# Designing a minibinder against GTP cyclohydrolase 1

The target is a bacterial GTP cyclohydrolase 1.

Target sequence: MEQIDKQKIADAVKVILEAVGENPDREGLIDTPMRVARMYEEVFAGLKKDPSVHFDTIFEEQHEELVLVKDIRFSSMCEHHLVPFFGVAHVAYLPQNGRVAGLSKLARVVDDVSRRPQLQERITTTVAEIMMEKLKPLGVMVIMEAEHMCMTIRGVNKPGTKTITSAVRGAFKNDDKLRSEVLALIKHN

Starting binder: SLQGAELLEYRIKKLPDGRRRIIVRLRNKKTGNIVTILWDVDGDPTQQDIDYAFEAAVVMVNR

Co-folded model of the target and the binder:
Amino acid sequence: MEQIDKQKIADAVKVILEAVGENPDREGLIDTPMRVARMYEEVFAGLKKDPSVHFDTIFEEQHEELVLVKDIRFSSMCEHHLVPFFGVAHVAYLPQNGRVAGLSKLARVVDDVSRRPQLQERITTTVAEIMMEKLKPLGVMVIMEAEHMCMTIRGVNKPGTKTITSAVRGAFKNDDKLRSEVLALIKHN
Amino acid sequence: SLQGAELLEYRIKKLPDGRRRIIVRLRNKKTGNIVTILWDVDGDPTQQDIDYAFEAAVVMVNR
Repeated sequence: MEQIDKQKIADAVKVILEAVGENPDREGLIDTPMRVARMYEEVFAGLKKDPSVHFDTIFEEQHEELVLVKDIRFSSMCEHHLVPFFGVAHVAYLPQNGRVAGLSKLARVVDDVSRRPQLQERITTTVAEIMMEKLKPLGVMVIMEAEHMCMTIRGVNKPGTKTITSAVRGAFKNDDKLRSEVLALIKHN
Repeated sequence: SLQGAELLEYRIKKLPDGRRRIIVRLRNKKTGNIVTILWDVDGDPTQQDIDYAFEAAVVMVNR
């Protein structure tokens, strides 16, 4: 996919507006189809990207202690209804063989995987699996927390309700004290 | 322990692919904030899996 077809999106949005009983030619809606198309270009920008390329460049560093990058902001679109969810990701790994990623690369991977029609749990597991494959660490632990607008705007959840997903691989899978250490670090602001 | 949080829901759900999803939903009594953790495990959940789901929920509801 080389480019999102904005005119096709705008035409579909106009049809949606008509189907729900609105007049898409009224002043407040005349520009809405193209505004949505421009927004979708940004929101779905991850579809054309390979997130694994962010680990093609790896630092050699004598650092084999826990690395945690917390509060990585993300937003995504729920594939069930194309309604947003957003929050933060916390990404931890235990480096080995001197292989350490730049901290900005962890955030870029989360962003590329998130800017797609998604499920929160799929983002969580996909980030963990890319890191295991490309960084070859002793282990990875990913936690994501997000508010889902599909639940909030339909009145099922009150604002501020969050869904938490986690993925653990390698050393984190069998070491409950190591997982607890990460949770304690996330707890601190 | 729930460290002052209120348990709203605890259950284990079978997923279509055969995995188990541990669901823990807590409310922070002071802020009213609610978190739901979804922890997916292979096979039958162990007590360690259940303990992790609760620990993570408690940490996140109190952030």

Every structure and binding outcome here comes from computation rather than experiment.

## The binder's third strand and C-terminal end

Do the replacements Q3H, I37K and V59F together strengthen the starting binder's hold on the target?

Prediction: No, binding gets much weaker, and the starting design stays. Originally, binder Q3 grazes target K187 from a loop, I37 rests on target I164 from the third strand, and helical V59 meets target L183 and K187. The mutant has no reliably modelled position. A charge beside a nonpolar residue or an oversized ring could be responsible, but the three changes cannot be separated.

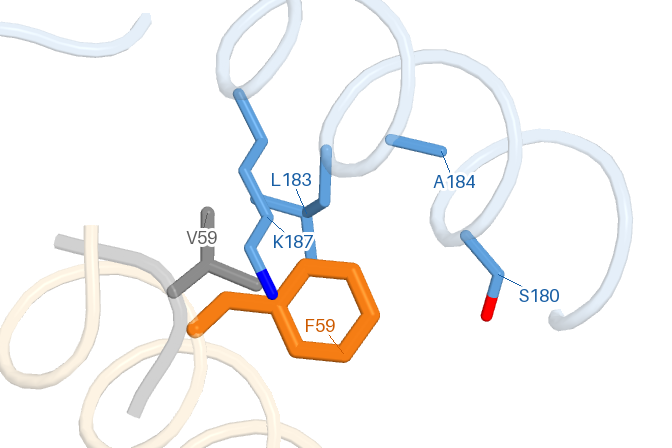
V59F near target S180, L183, A184 and K187, with the old side chain gray, the new one orange and target residues blue. The close-ups each come from a single predicted structure, whose polar contacts are dashed; only those that persist from model to model count as bonds in the text.

How does combining I34H with R63F affect recognition of the target?

Prediction: Recognition suffers badly, so neither is kept. Binder I34, on the third strand, touches target K158 and T161 and forms a backbone hydrogen bond with K162. The terminal R63 makes salt bridges to target D71 and E145 and also contacts I186. No dependable complex emerges for the mutant. Phenylalanine cannot pair with acids and histidine is more polar than isoleucine, so either change might hurt.

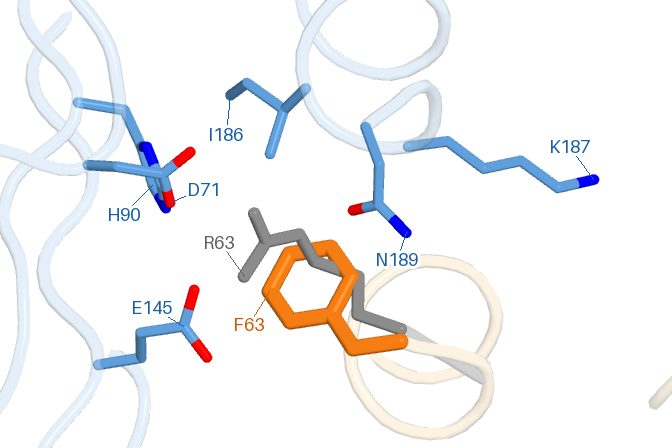
R63F, overlaid on the earlier design's pose, near target D71, H90, E145 and I186.

Suppose someone swaps in M60F. Is that an upgrade for binding?

Prediction: No, more of a wash, and the starting design stays. From the binder's helix, M60 lies against target I143, I164 and I186. Phenylalanine keeps that nonpolar company and reaches target H90 and E145, while binder V59 loses touch with target L183. The gain and loss may offset each other.

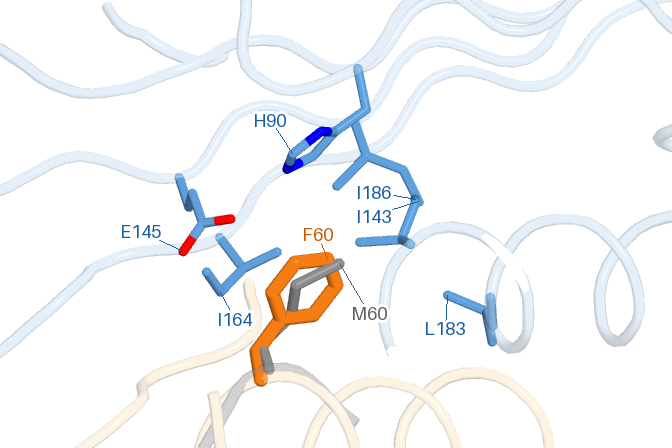
M60F among target H90, I143, E145, I164 and I186.

Does pairing I37L with M60F tighten the binder's grip?

Prediction: Yes, binding strengthens greatly, and this mutant becomes the best design so far. F60 makes the contacts it made on its own, and binder V59 again leaves target L183. L37 rests on target I164, just as isoleucine did. Since M60F alone changes little, I37L makes the difference in this background, although it may need F60 to do so. The contacts do not show why; perhaps leucine's branching fits better around I164, which both binder residues touch.

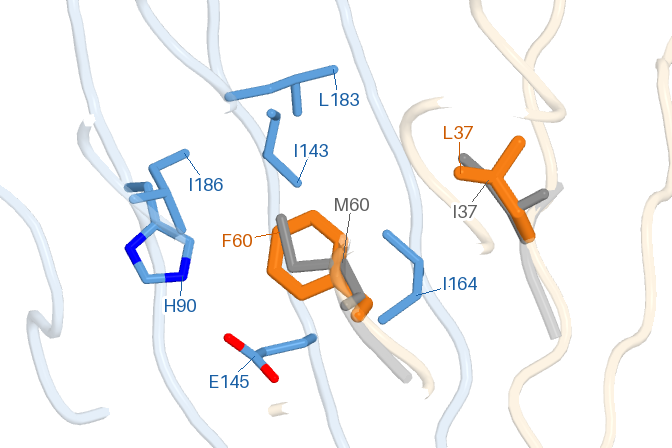
M60F and I37L with target H90, I143, E145, I164, L183 and I186.

## The binder's second strand and helix face

What do R21L and Y52F together do to recognition?

Prediction: Recognition suffers, and both are dropped. Binder R21, on the second strand, forms a salt bridge with target E121, whereas leucine finds no lasting partner. Helical Y52 lies against target M141, S166, R179 and L183 and hydrogen-bonds to S166. Phenylalanine, lacking the hydroxyl, keeps all but S166.

Binder L38 and W39 pick up hydrogen bonds to target S166, and W39 reaches target R179, while binder E55 packs less against target S180. These shifts apparently fail to make up for the lost polar links.

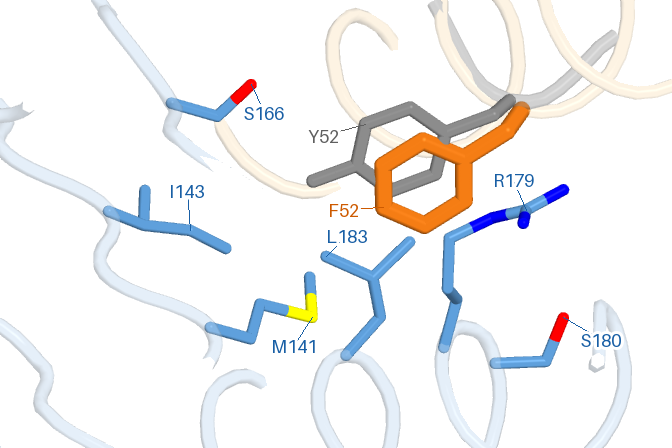
Y52F near target M141, S166, R179 and L183.

Would swapping in Y52G be an upgrade?

Prediction: No, a severe downgrade, and tyrosine stays. Glycine removes both the ring that covers target M141, R179 and L183 and the hydrogen bond to target S166. The mutant cannot be placed on the target with confidence. This single replacement shows that position 52 matters, probably for packing and perhaps also because glycine destabilises helices.

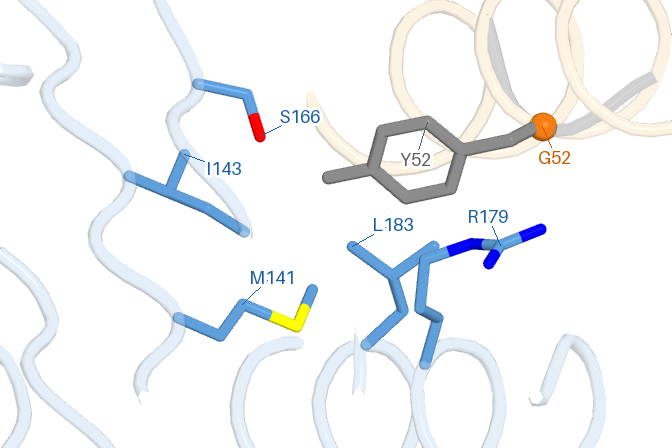
Y52G, superimposed on the earlier design's pose, near target M141, S166, R179 and L183.

Do Y52W and F60Y together strengthen the hold on the target?

Prediction: No, binding gets far weaker, and neither is kept. Both helix positions remain aromatic, yet no trustworthy arrangement is found. Tryptophan is bulkier than Y52 and lacks its hydroxyl for target S166. Tyrosine adds a polar tip where F60 nestles against target I143, I164 and I186. Either could spoil a close fit.

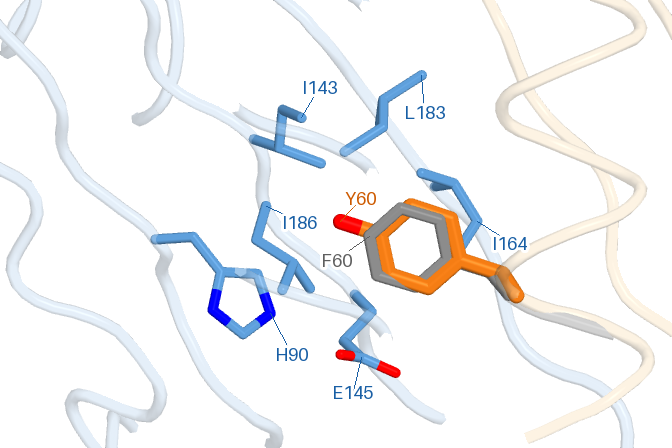
F60Y, laid onto the earlier design's pose, among target H90, I143, E145, I164 and I186.

How well does the binder recognise the target with R25K and F60Y?

Prediction: Recognition suffers greatly, leaving the best design so far unchanged. Again the complex is too uncertain to read contacts from. Binder R25, on the second strand, has no lasting target contact, and lysine preserves its charge. Suspicion therefore falls on F60Y, shared with the previous mutant, whose hydroxyl may be costly to bury. It is not tested alone, however.

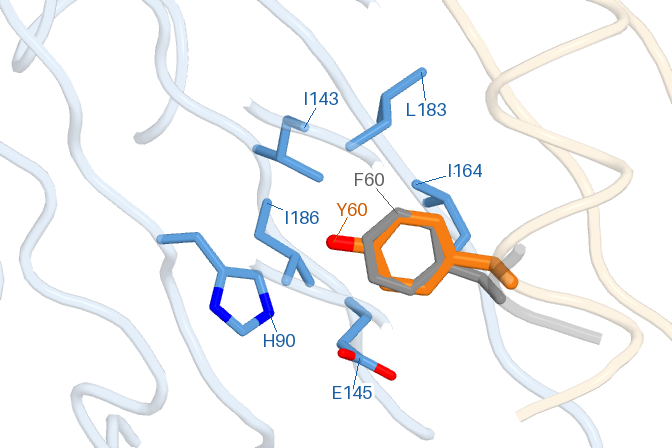
F60Y beside target H90, I143, E145, I164 and I186.

## The binder's N-terminus, strand edge and helix

Suppose W39Y, Q48R and V58I go in together. Is that an upgrade?

Prediction: Yes, an upgrade, and all three enter the best design so far. On the third strand, Y39 meets target S166 and V168 as tryptophan did. On the helix, R48 turns glutamine's hydrogen bond with target D176 into a salt bridge, though it also approaches the positive target R179. Position 58 makes no steady contact either way.

Elsewhere, binder R21 settles against target E121, L38 gains a backbone bond to target S166, and Y52 reaches target V168. Binder V59 and R63 lose packing on target K187 and I186, respectively. The salt bridge may help, but no single replacement can claim the gain.

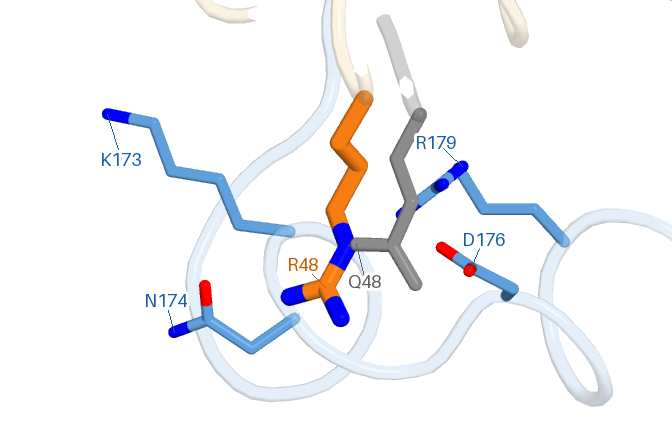
Q48R near target K173, N174, D176 and R179.

Does S1D strengthen the binder's hold?

Prediction: No, binding stays roughly where it was, and serine is retained. Neither side chain at the binder's N-terminus makes lasting contact with the target, so the added negative charge probably has little to act on.

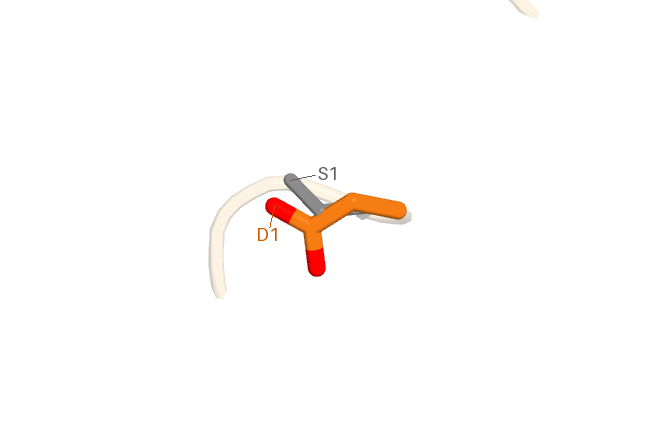
S1D, with no target residue close enough to be drawn.

What is the effect of T36I, Y39R and E55R on recognition?

Prediction: Recognition suffers heavily, and all three are discarded. Binder T36 pairs its backbone with target K162 and I164, Y39 covers target S166 and V168, and helical E55 touches target L183 and hydrogen-bonds to S180. The mutant has no convincing bound position. Isoleucine could in principle keep the backbone bonds, while the two arginines add positive charge to a face that meets target R179 and K187. The culprit remains unresolved.

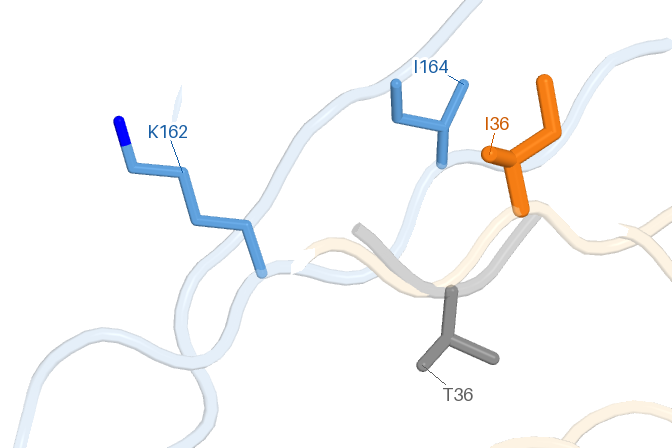
T36I beside target K162 and I164.

If A56V is swapped in, is binding upgraded?

Prediction: Yes, a large upgrade, and this becomes the best design so far. Both alanine and valine touch target L183 from the binder's helix. Binder R48 now also leans on target R179, while L38 gives up its backbone bond to target S166. The contacts hardly explain so large a gain, but valine's two extra methyl groups plausibly fill spare room beside L183.

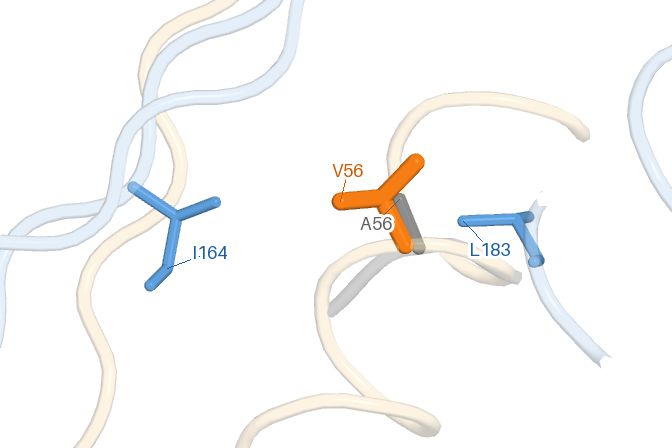
A56V near target I164 and L183.

## The helix and its neighbouring strand

Do R48K and F60R together make the binder hold on more tightly?

Prediction: No, binding gets far weaker, and both are rejected. No reliable complex is modelled. Lysine keeps the charge with which binder R48 pairs with target D176. Arginine at 60, although close to target E145, brings a charge among target I143, I164 and I186. That seems the likelier problem, though the two are not separated.

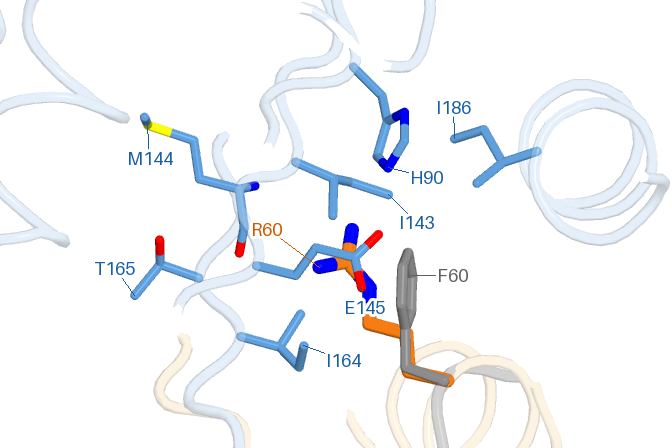
F60R, overlaid on the earlier design's pose, near target H90, I143, E145, I164 and I186.

How do L38M and Y52F change recognition of the target?

Prediction: Recognition suffers, so neither is carried forward. On the third strand, M38 keeps leucine's contact with target T165 and backbone bond to I164, adds a backbone bond to S166, and loses T163. Binder F52 preserves tyrosine's packing but cannot hydrogen-bond to target S166. Both mutants containing Y52F do worse, which suggests the hydroxyl is useful, although each carries a second replacement.

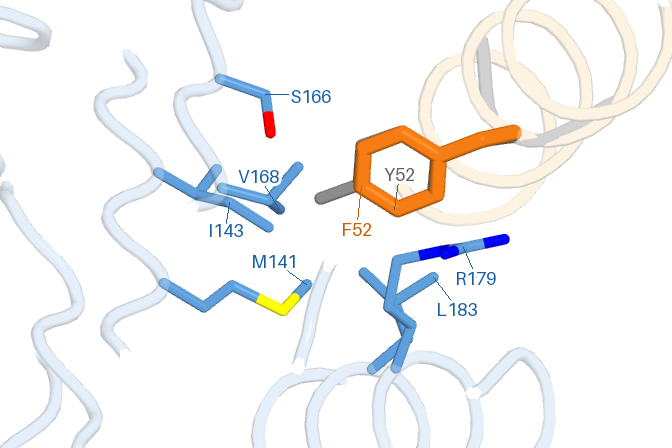
Y52F among target M141, S166, V168 and R179.

Suppose someone introduces L37Y and R48E. Is that an upgrade?

Prediction: No, a steep downgrade, and the best design so far stands. Binder Y37 extends beyond target I164 to T165 and S166, hydrogen-bonding to the latter. Meanwhile binder Y39 and Y52 lose packing on target S166, and Y52 also leaves V168. E48 reverses arginine's charge relationships, pairing with target R179 but sitting near the negative D176. Crowding by the new ring, repulsion, or both could outweigh the new bonds.

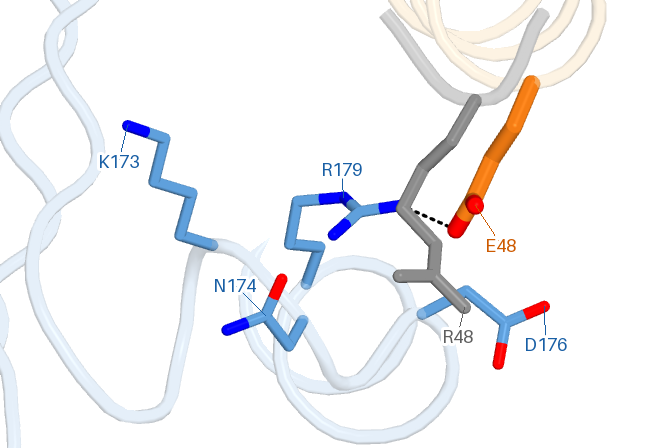
R48E near target K173, N174, D176 and R179.

Does V56I strengthen the hold on the target?

Prediction: No, binding stays about where it was, and valine remains. Binder V56 sits against target L183, whereas isoleucine only brushes target I164, S166 and L183. The site appears to prefer more bulk than alanine offers, with no further reward beyond valine.

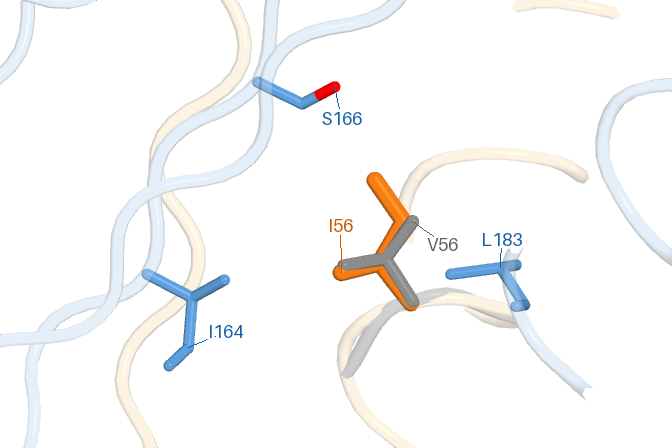
V56I near target I164, S166 and L183.

What happens to recognition with D40A and R48L?

Prediction: Recognition looks essentially the same, and neither is adopted. Position 40, on the binder's third strand, only skims target E121 before and after. L48 rests against target D176, giving up the salt bridge and the contacts with target N174 and R179, but also escaping R179's repulsion. Binder L38 loses target T165. The salt bridge thus seems dispensable, at least alongside D40A.

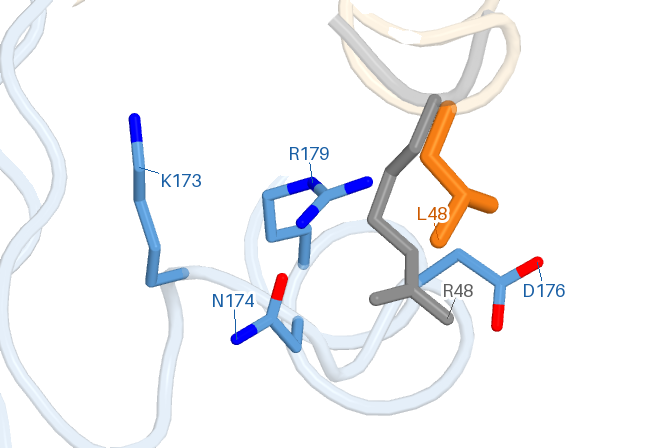
R48L beside target K173, N174, D176 and R179.

## What the target wants from a binder

The best design overall carries I37L, W39Y, Q48R, A56V, V58I and M60F. It has a confidently modelled interface and is predicted to bind far better than the starting design.

Final binder: SLQGAELLEYRIKKLPDGRRRIIVRLRNKKTGNIVTLLYDVDGDPTQRDIDYAFEVAIVFVNR

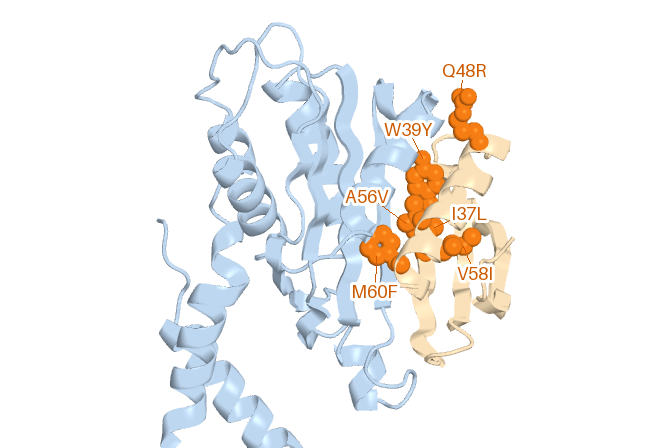
The whole final complex, with the target pale blue, the binder pale orange and side chains that differ from the start as orange spheres.

The predictions favor a binder that pairs a strand with the target's strand and lays a helix alongside. Binder positions 34, 36 and 38 supply backbone hydrogen bonds to target K162 and I164. Around target I164 and L183, well-fitted nonpolar side chains do best: leucine at 37 together with phenylalanine at 60, and valine or isoleucine at 56. Binder V59 extends this patch, and an aromatic residue at 39 covers target S166 and V168.

At binder position 52, the predictions favor tyrosine, whose ring packs against target M141 and R179 while its hydroxyl can bond to S166. The best design also keeps binder R21 paired with target E121, E55 with S180, and R63 with D71 and E145, though none is tested alone. Position 48 appears more flexible, accepting arginine or leucine beside target D176.

The clearest thing to avoid is glycine at 52. Mutants with phenylalanine or tryptophan there, tyrosine or arginine at 60, lysine or tyrosine at 37, or glutamate at 48 also fare worse, always alongside other replacements. Throughout, the predictions favor a close fit of shape and chemistry over simply touching more of the target.